# Nanobody variants against the archaeal KEOPS complex Pcc1-like subunit

Target, the KEOPS complex Pcc1-like subunit: MLTPKKSEPVSLVLRVKHAKAEALAAAMITEANVTRDGEIVTISENSETFVDMRARWNSVLRGISAADEALNSIQQ

Starting nanobody, numbered sequentially along the chain: EVQLVESGGGVVQPGGSLRLSCAASGFTFSILATYWYRQAAGIERELIASIIDGEPPRYVDSVKGRFTISRDNSENTMYLQMNSLRAEDTGLYYCASYILQPSGRVFDADRYWGQGTLVTVSS

Folding the sequences together gives this model.
């Protein structure tokens, strides 16, 4: 359940299955907490509030978009 | 379970327009971002447009000014308006969305794919 209460911590775990997972994980390592198991890249975030979490999610998603554009252009 | 379904593809002459839809069925707690890809025959799928919730849409150079992403009021359906279509726009168009779901004490987000809708631009 999403909770908008500002005092409650929230966590997000984002999983991306990707043919170029090693390259994707390397591209994201400076942006978020990143682990990889095979073709699955797991990106996790924790925040003090839901508002902060949304900003972090958007930053992560922008990074994924940029990496995906670059990886698509090299013909996976 | 969640499924994405694209629709709106078809045959159109150069210079024509089509509007593609990407509809999520099943329960979605929140859709964080939606991406459009296309795949021409013999070519790898390419990202062409994206929208992250709360941010302006982004487009690759080959479609800027011609394609527009929008969302209806329900936010369960995203659209790709394609104008000034060219023969090189022919291909299978897919949407993909990152969809947030609760999982115990955390929220999980995974990427879900549609099955594609065919766009053919021919004289």
């Amino acid at each position: 359940m999403l909770t908008p209460k500002k005092s409650e911590p929230v966590s997000l775990v984002l999983r991306v299955k990707h043919a170029k997972a090693e390259a994707l994980a390397a591209a994201m390592i400076t942006e978020a907490n990143v682990t990889r198991d095979g073709e699955i890249v797991t990106i996790s975030e924790n925040s003090e509030t839901f508002v902060d979490m949304r900003a972090r999610w958007n930053s992560v998603l922008r990074g994924i978009s940029a990496a995906d554009e670059a990886l698509n252009s090299i013909q996976q | 379970e969640v499924q994405l379904v694209e629709s709106g593809g078809g045959v159109v002459q150069p210079g024509g327009s089509l509007r593609l839809s990407c509809a999520a069925s099943g329960f979605t707690f929140s859709i964080l971002a939606t991406y459009w890809y296309r795949q021409a025959a013999g070519i790898e799928r390419e990202l062409i447009a994206s929208i992250i919730d709360g941010e302006p849409p982004r487009y690759v150079d080959s479609v800027k000014g011609r394609f527009t992403i929008s969302r209806d009021n329900s936010e369960n359906t995203m659209y790709l308006q394609m104008n000034s279509l060219r023969a090189e726009d022919t291909g299978l168009y897919y949407c993909a969305s990152y969809i947030l779901q609760p999982s115990g004490r955390v929220f999980d987000a995974d990427r879900y794919w549609g099955q594609g809708t065919l766009v053919t631009v021919s004289s």

All structures and binding effects described here were computed, and none was measured.

Trial 1 put histidine in place of Ile52, tryptophan in place of Phe107 and serine in place of Ala109, and was predicted to bind worse than the starting nanobody. Ile52 had rested against target Asn58, Leu61 and Arg62, while the other two paired with a target strand through their backbones. The variant could not be placed reliably, leaving the cause unclear.

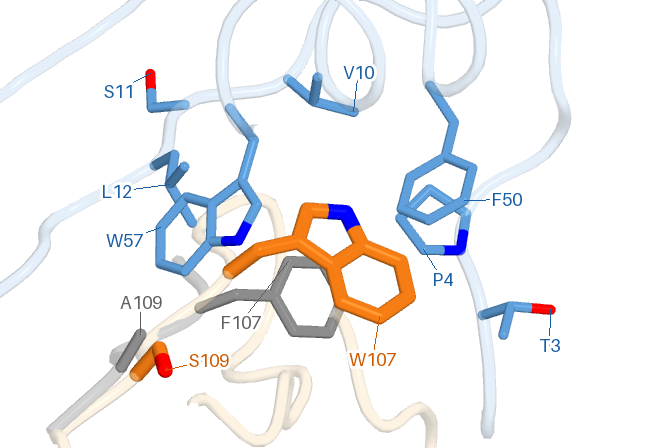
Tryptophan 107 and serine 109 near target Val10, Leu12 and Trp57, with old side chains gray, new ones orange and the target blue. In every panel, a dashed line is a polar contact in that particular model; some don't hold up in repeat predictions, and the text doesn't count them.

Trial 2 used isoleucine in place of Leu32, histidine in place of Val106 and methionine in place of Arg111. Predicted to bind far better, it became the parent sequence. Ile32 still lay against target Trp57 and Leu61, and His106 hydrogen-bonded to target Ser11. Position 111 traded a salt bridge with target Asp68 for backbone pairing with Arg15 and packing against Val16. Binder Arg105 also paired with Ser11, so a longer grip on the strand may explain the gain, though no single replacement can be credited.

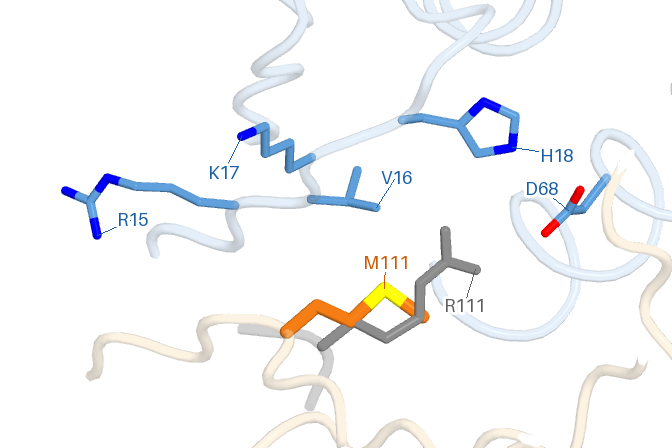
Methionine in place of Arg111, with target Arg15, Val16, Lys17 and Asp68.

Trial 3, with proline in place of Asp108, was predicted to bind worse than the parent sequence. The salt bridge to target Arg15 disappeared, and proline only grazed Val13. Both the lost charge and proline's poor fit in an extended strand could have contributed.

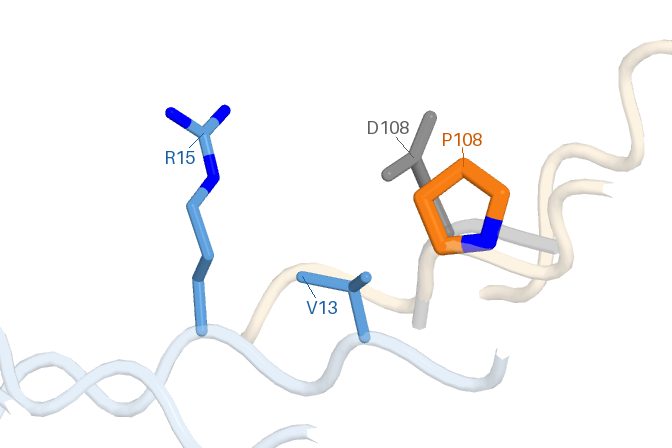
Proline in place of Asp108, beside target Val13 and Arg15.

Trial 4 introduced proline in place of Asp53, and predicted binding was far worse. Aspartate had formed a salt bridge with target Arg54 and a backbone hydrogen bond to Asn58. Proline, which has neither a charge nor an amide hydrogen, kept neither bond. Binder Arg105 also lost its hold on target Glu8, Val10 and Ser11.

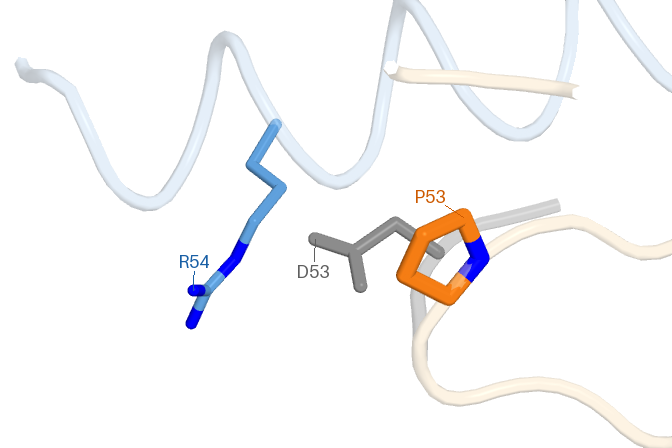
Proline in place of Asp53, near target Arg54.

Trial 5 placed leucine in place of Ile99, was predicted to bind better and became the parent sequence. Neither residue touched the target steadily, so the effect was probably indirect. Binder Tyr35 and Trp113 gained hydrogen bonds to the backbones of target Leu61 and Lys17, respectively, although binder Asp53 lost its salt bridge.

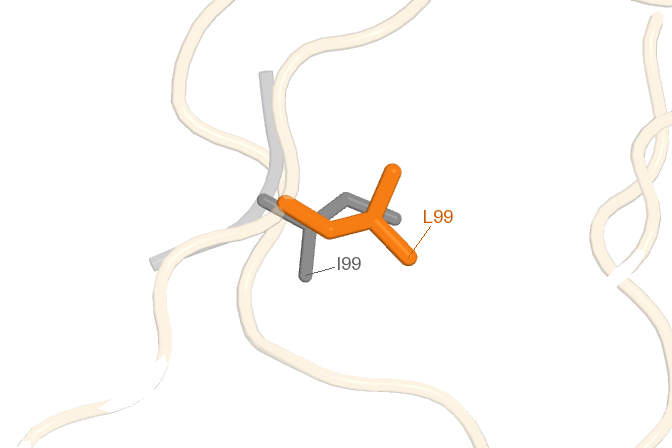
Leucine in place of Ile99, with no target residue close enough to draw.

In trial 6, tyrosine in place of Arg105 was predicted to bind worse. Tyrosine preserved the backbone pairing with target Ser11 and the packing against Glu8 and Val10, but lacked arginine's hydrogen bond to the Glu48 backbone. A long, positive side chain may better suit this acidic corner.

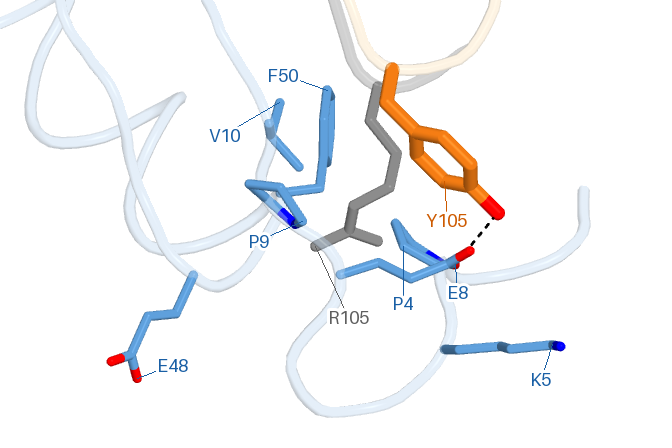
Tyrosine in place of Arg105, among target Glu8, Val10 and Glu48.

Trial 7 combined histidine in place of Ser50 with aspartate in place of Glu55, and the pair was predicted to bind worse. His50 gained a hydrogen bond to target Ser65. The shorter Asp55 kept the salt bridge to target Arg62 but no longer packed against it, a loss that may have outweighed the new bond.

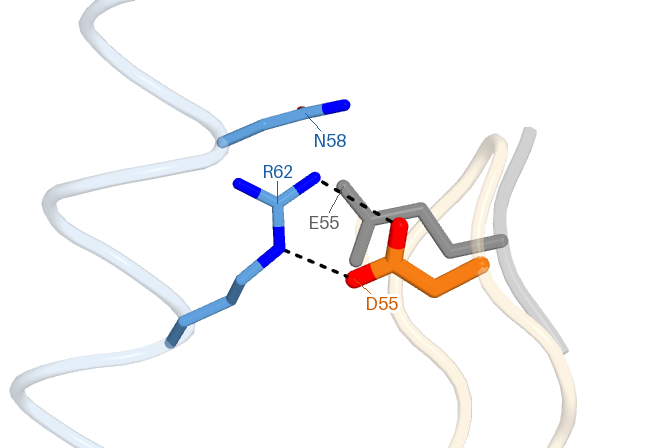
Aspartate in place of Glu55, near target Asn58 and Arg62.

Trial 8 carried tyrosine in place of Arg105 and alanine in place of Phe107. It was predicted to bind far worse. Alanine maintained the backbone pairing but gave up the ring's contacts with target Val10, Leu12, Phe50 and Trp57. Since the tyrosine alone had cost less, vacating this hydrophobic patch probably caused the additional decline.

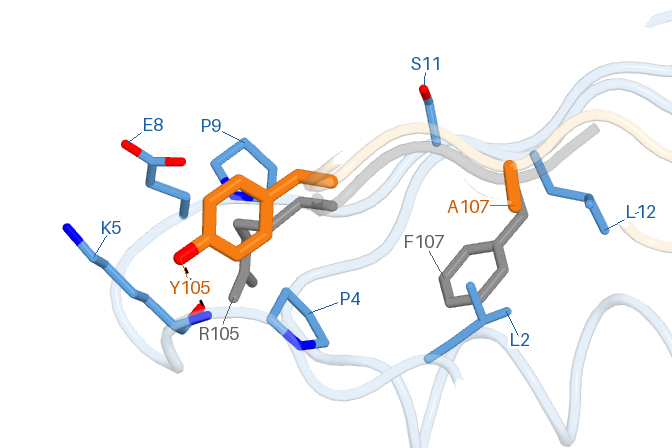
Tyrosine 105 and alanine 107, with target Lys5, Glu8, Ser11 and Leu12.

With tyrosine in place of Ala33 and histidine in place of Asp53, trial 9 was predicted to bind much worse. Ala33 had sat against target Leu61, and the Asp53 backbone had bonded to target Asn58. Tyrosine may have been too bulky, but there was no dependable model of the complex to check this.

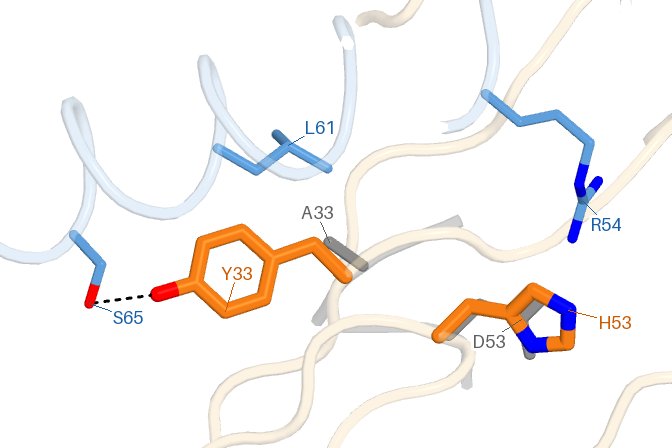
Tyrosine 33 and histidine 53, near target Arg54, Leu61 and Ser65.

Trial 10 tested alanine in place of Ser50, leucine in place of Ile52 and phenylalanine in place of Asp110, and the prediction was far worse binding. The first two kept similar contacts. Phe110 lay against target Arg15 without aspartate's salt bridge, a plausible cost, and binder Tyr35 and Trp113 lost their bonds to the target backbone.

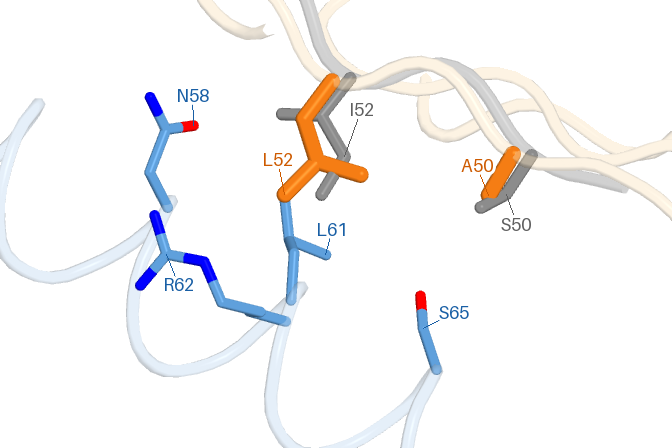
Leucine 52 and alanine 50, with target Asn58, Leu61, Arg62 and Ser65.

Trial 11 had proline in place of Leu100, arginine in place of Gln101 and valine in place of His106, and was predicted to bind far worse. Pro100 still met target Trp57, and position 101 remained without a steady contact. Valine could not reproduce histidine's hydrogen bond to target Ser11, and binder Tyr37 let go of target Asp68. Proline may also have reshaped the loop.

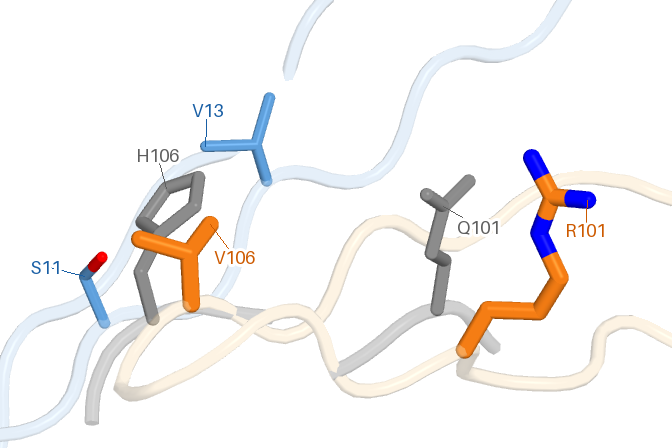
Valine 106 and arginine 101, shown with target Ser11 and Val13.

Alanine in place of Ile32 and asparagine in place of Asp53 made up trial 12, which was predicted to bind much worse. Asn53 retained the backbone bond to target Asn58, whereas Ala32 lost target Trp57 and scarcely reached Leu61. Reduced hydrophobic cover seems the likelier cause, though the replacements were not tested separately.

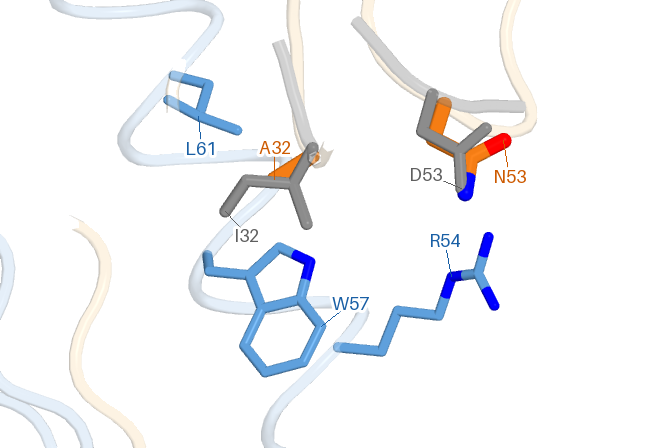
Alanine 32 and asparagine 53, near target Arg54, Trp57 and Leu61.

Trial 13 put tryptophan in place of both Tyr35 and Ala109, and predicted binding was worse. Trp35 still bonded to target Ser65 but not to the Leu61 backbone. Trp109 newly reached target Leu12 and Trp57, yet binder Ile32, Tyr98 and Leu100 each lost packing, suggesting that the large rings crowded their neighbours.

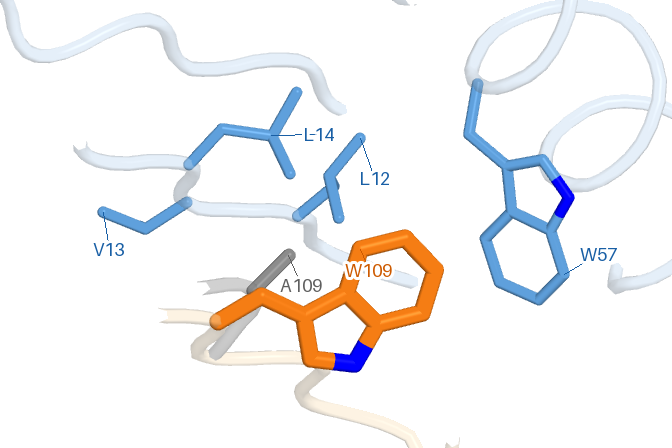
Tryptophan in place of Ala109, beside target Leu12, Leu14 and Trp57.

Trial 14 brought methionine in place of Leu100, leucine in place of Asp108 and glutamine in place of Ala109. This variant was predicted to bind far worse. The original residues had respectively touched target Trp57, formed a salt bridge with Arg15 and fitted against Leu14. The new binding arrangement was too uncertain to show which change mattered.

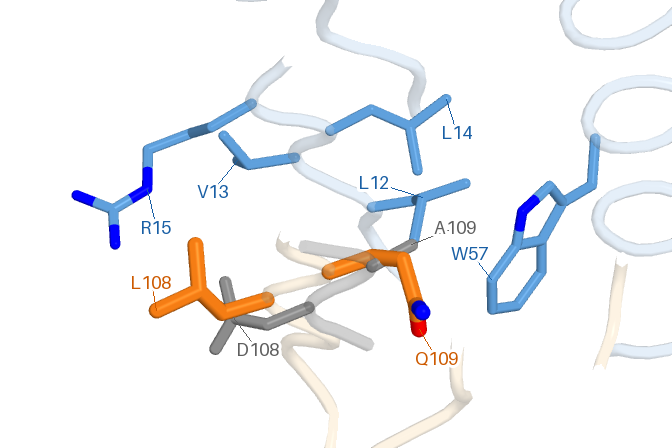
Glutamine 109 and leucine 108, with target Val13, Leu14 and Arg15.

For trial 15, asparagine in place of Ile32, glutamate in place of Tyr35 and glutamate in place of Asp110 were together predicted to bind worse. Glu110 preserved the salt bridge to target Arg15. The polar Asn32 lost target Leu61, however, and Glu35 brought a negative charge close to target Asp68. Either could have been unfavorable.

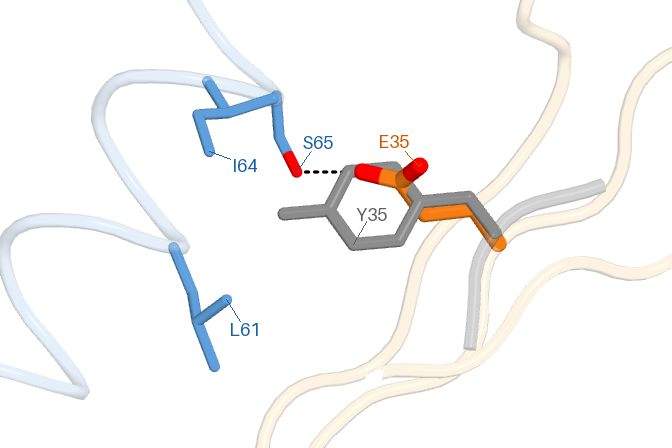
Glutamate in place of Tyr35, near target Leu61, Ile64 and Ser65.

Trial 16, with tryptophan in place of Met111, was predicted to bind far worse. Backbone pairing with target Arg15 and contact with Val16 survived, but packing against Lys17 did not. Flexible methionine may fit here better than a rigid ring, although the modest contact changes hardly explain so large a decline.

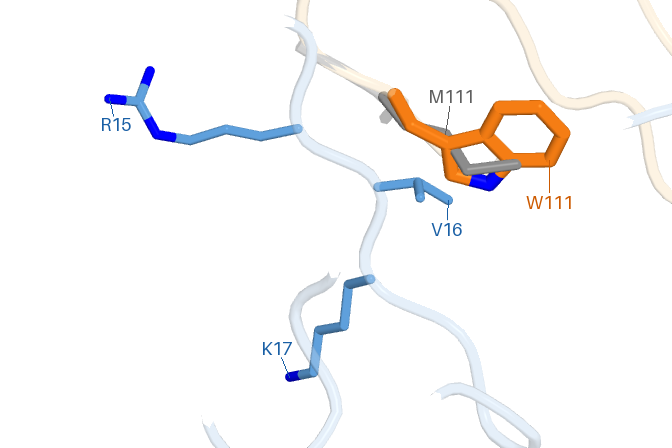
Tryptophan in place of Met111, alongside target Arg15, Val16 and Lys17.

Trial 17 combined asparagine in place of Tyr35 with arginine in place of Gln101. It was predicted to bind better and became the parent sequence. Asn35 gave up tyrosine's hydrogen bonds and only brushed target Ser65 and Asp68, while Arg101 made no lasting contact. Binder Ser50 picked up a hydrogen bond to Ser65, but the contacts otherwise leave the gain unexplained.

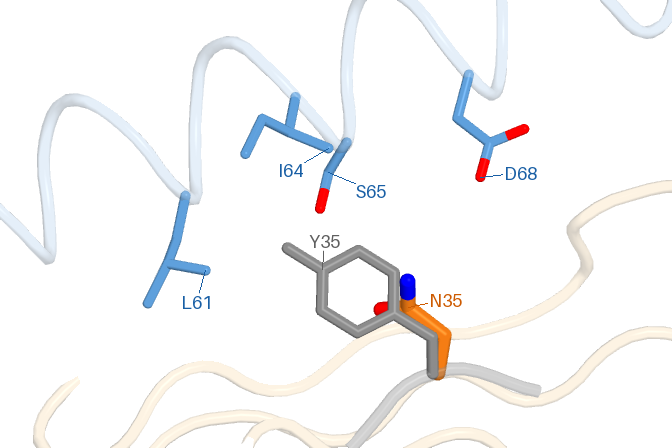
Asparagine in place of Tyr35, near target Leu61, Ser65 and Asp68.

In trial 18, methionine in place of Ile32 and valine in place of Arg105 gave a variant predicted to bind worse than that parent sequence. Met32 still covered target Trp57 and Leu61. Val105 kept the strand pairing but lost the hydrogen bonds to the target's Glu8 and Glu48 backbones, again suggesting that arginine's polar tip mattered.

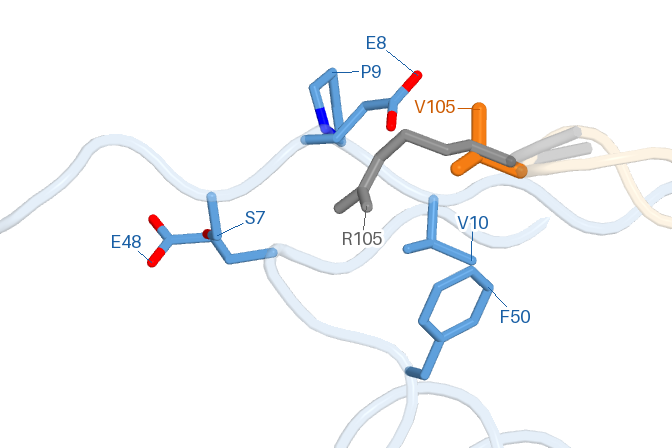
Valine in place of Arg105, among target Glu8, Val10 and Glu48.

Trial 19 used tryptophan in place of Tyr98 and threonine in place of His106, and was predicted to bind much worse. Trp98 added contact with target Ile64 and a bond to the Arg15 backbone. Thr106 lost the hydrogen bond to target Ser11 and the packing against Val13. That loss echoed trial 11, though tryptophan's bulk may have shared the blame.

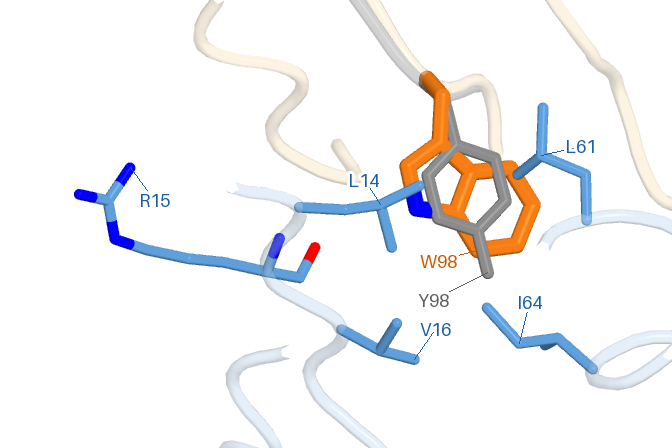
Tryptophan in place of Tyr98, with target Leu14, Val16, Leu61 and Ile64.

The best design came from trial 17 and carried Ile32, Asn35, Leu99, Arg101, His106 and Met111. Its interface was modelled with confidence, and it was predicted to bind far better than the starting nanobody.

Final sequence: EVQLVESGGGVVQPGGSLRLSCAASGFTFSIIATNWYRQAAGIERELIASIIDGEPPRYVDSVKGRFTISRDNSENTMYLQMNSLRAEDTGLYYCASYLLRPSGRHFDADMYWGQGTLVTVSS

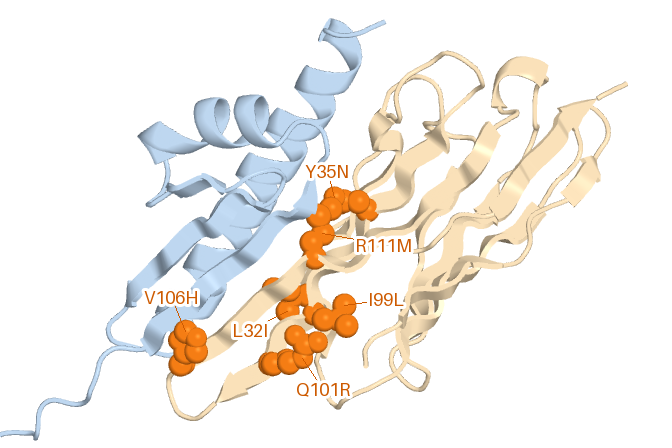
The final complex, with the target pale blue, the binder pale orange and side chains changed from the start as orange spheres.

Overall, the predictions favored a binder whose CDR3 loop pairs with the target strand from Ser11 to Arg15, through the backbones of binder positions 105, 107, 109 and 111. Along that stretch they preferred arginine at 105 for reaching backbone oxygens, histidine at 106 for target Ser11, phenylalanine at 107 for the hydrophobic patch, a small residue at 109 and flexible methionine at 111. Acidic residues at 108 and 110 complemented target Arg15.

On the helical face, the favored designs covered target Trp57 and Leu61 with hydrophobic side chains at binder positions 32, 52, 98 and 100, flanked by binder Glu55 meeting target Arg62 and binder Tyr37 meeting target Asp68. The predictions argued directly against proline at 53 or 108, tyrosine at 105 and tryptophan at 111. Less certainly, because the replacements came in groups, they disfavored alanine at 32 or 107, bulk at 33 or 109 and a negative charge at 35.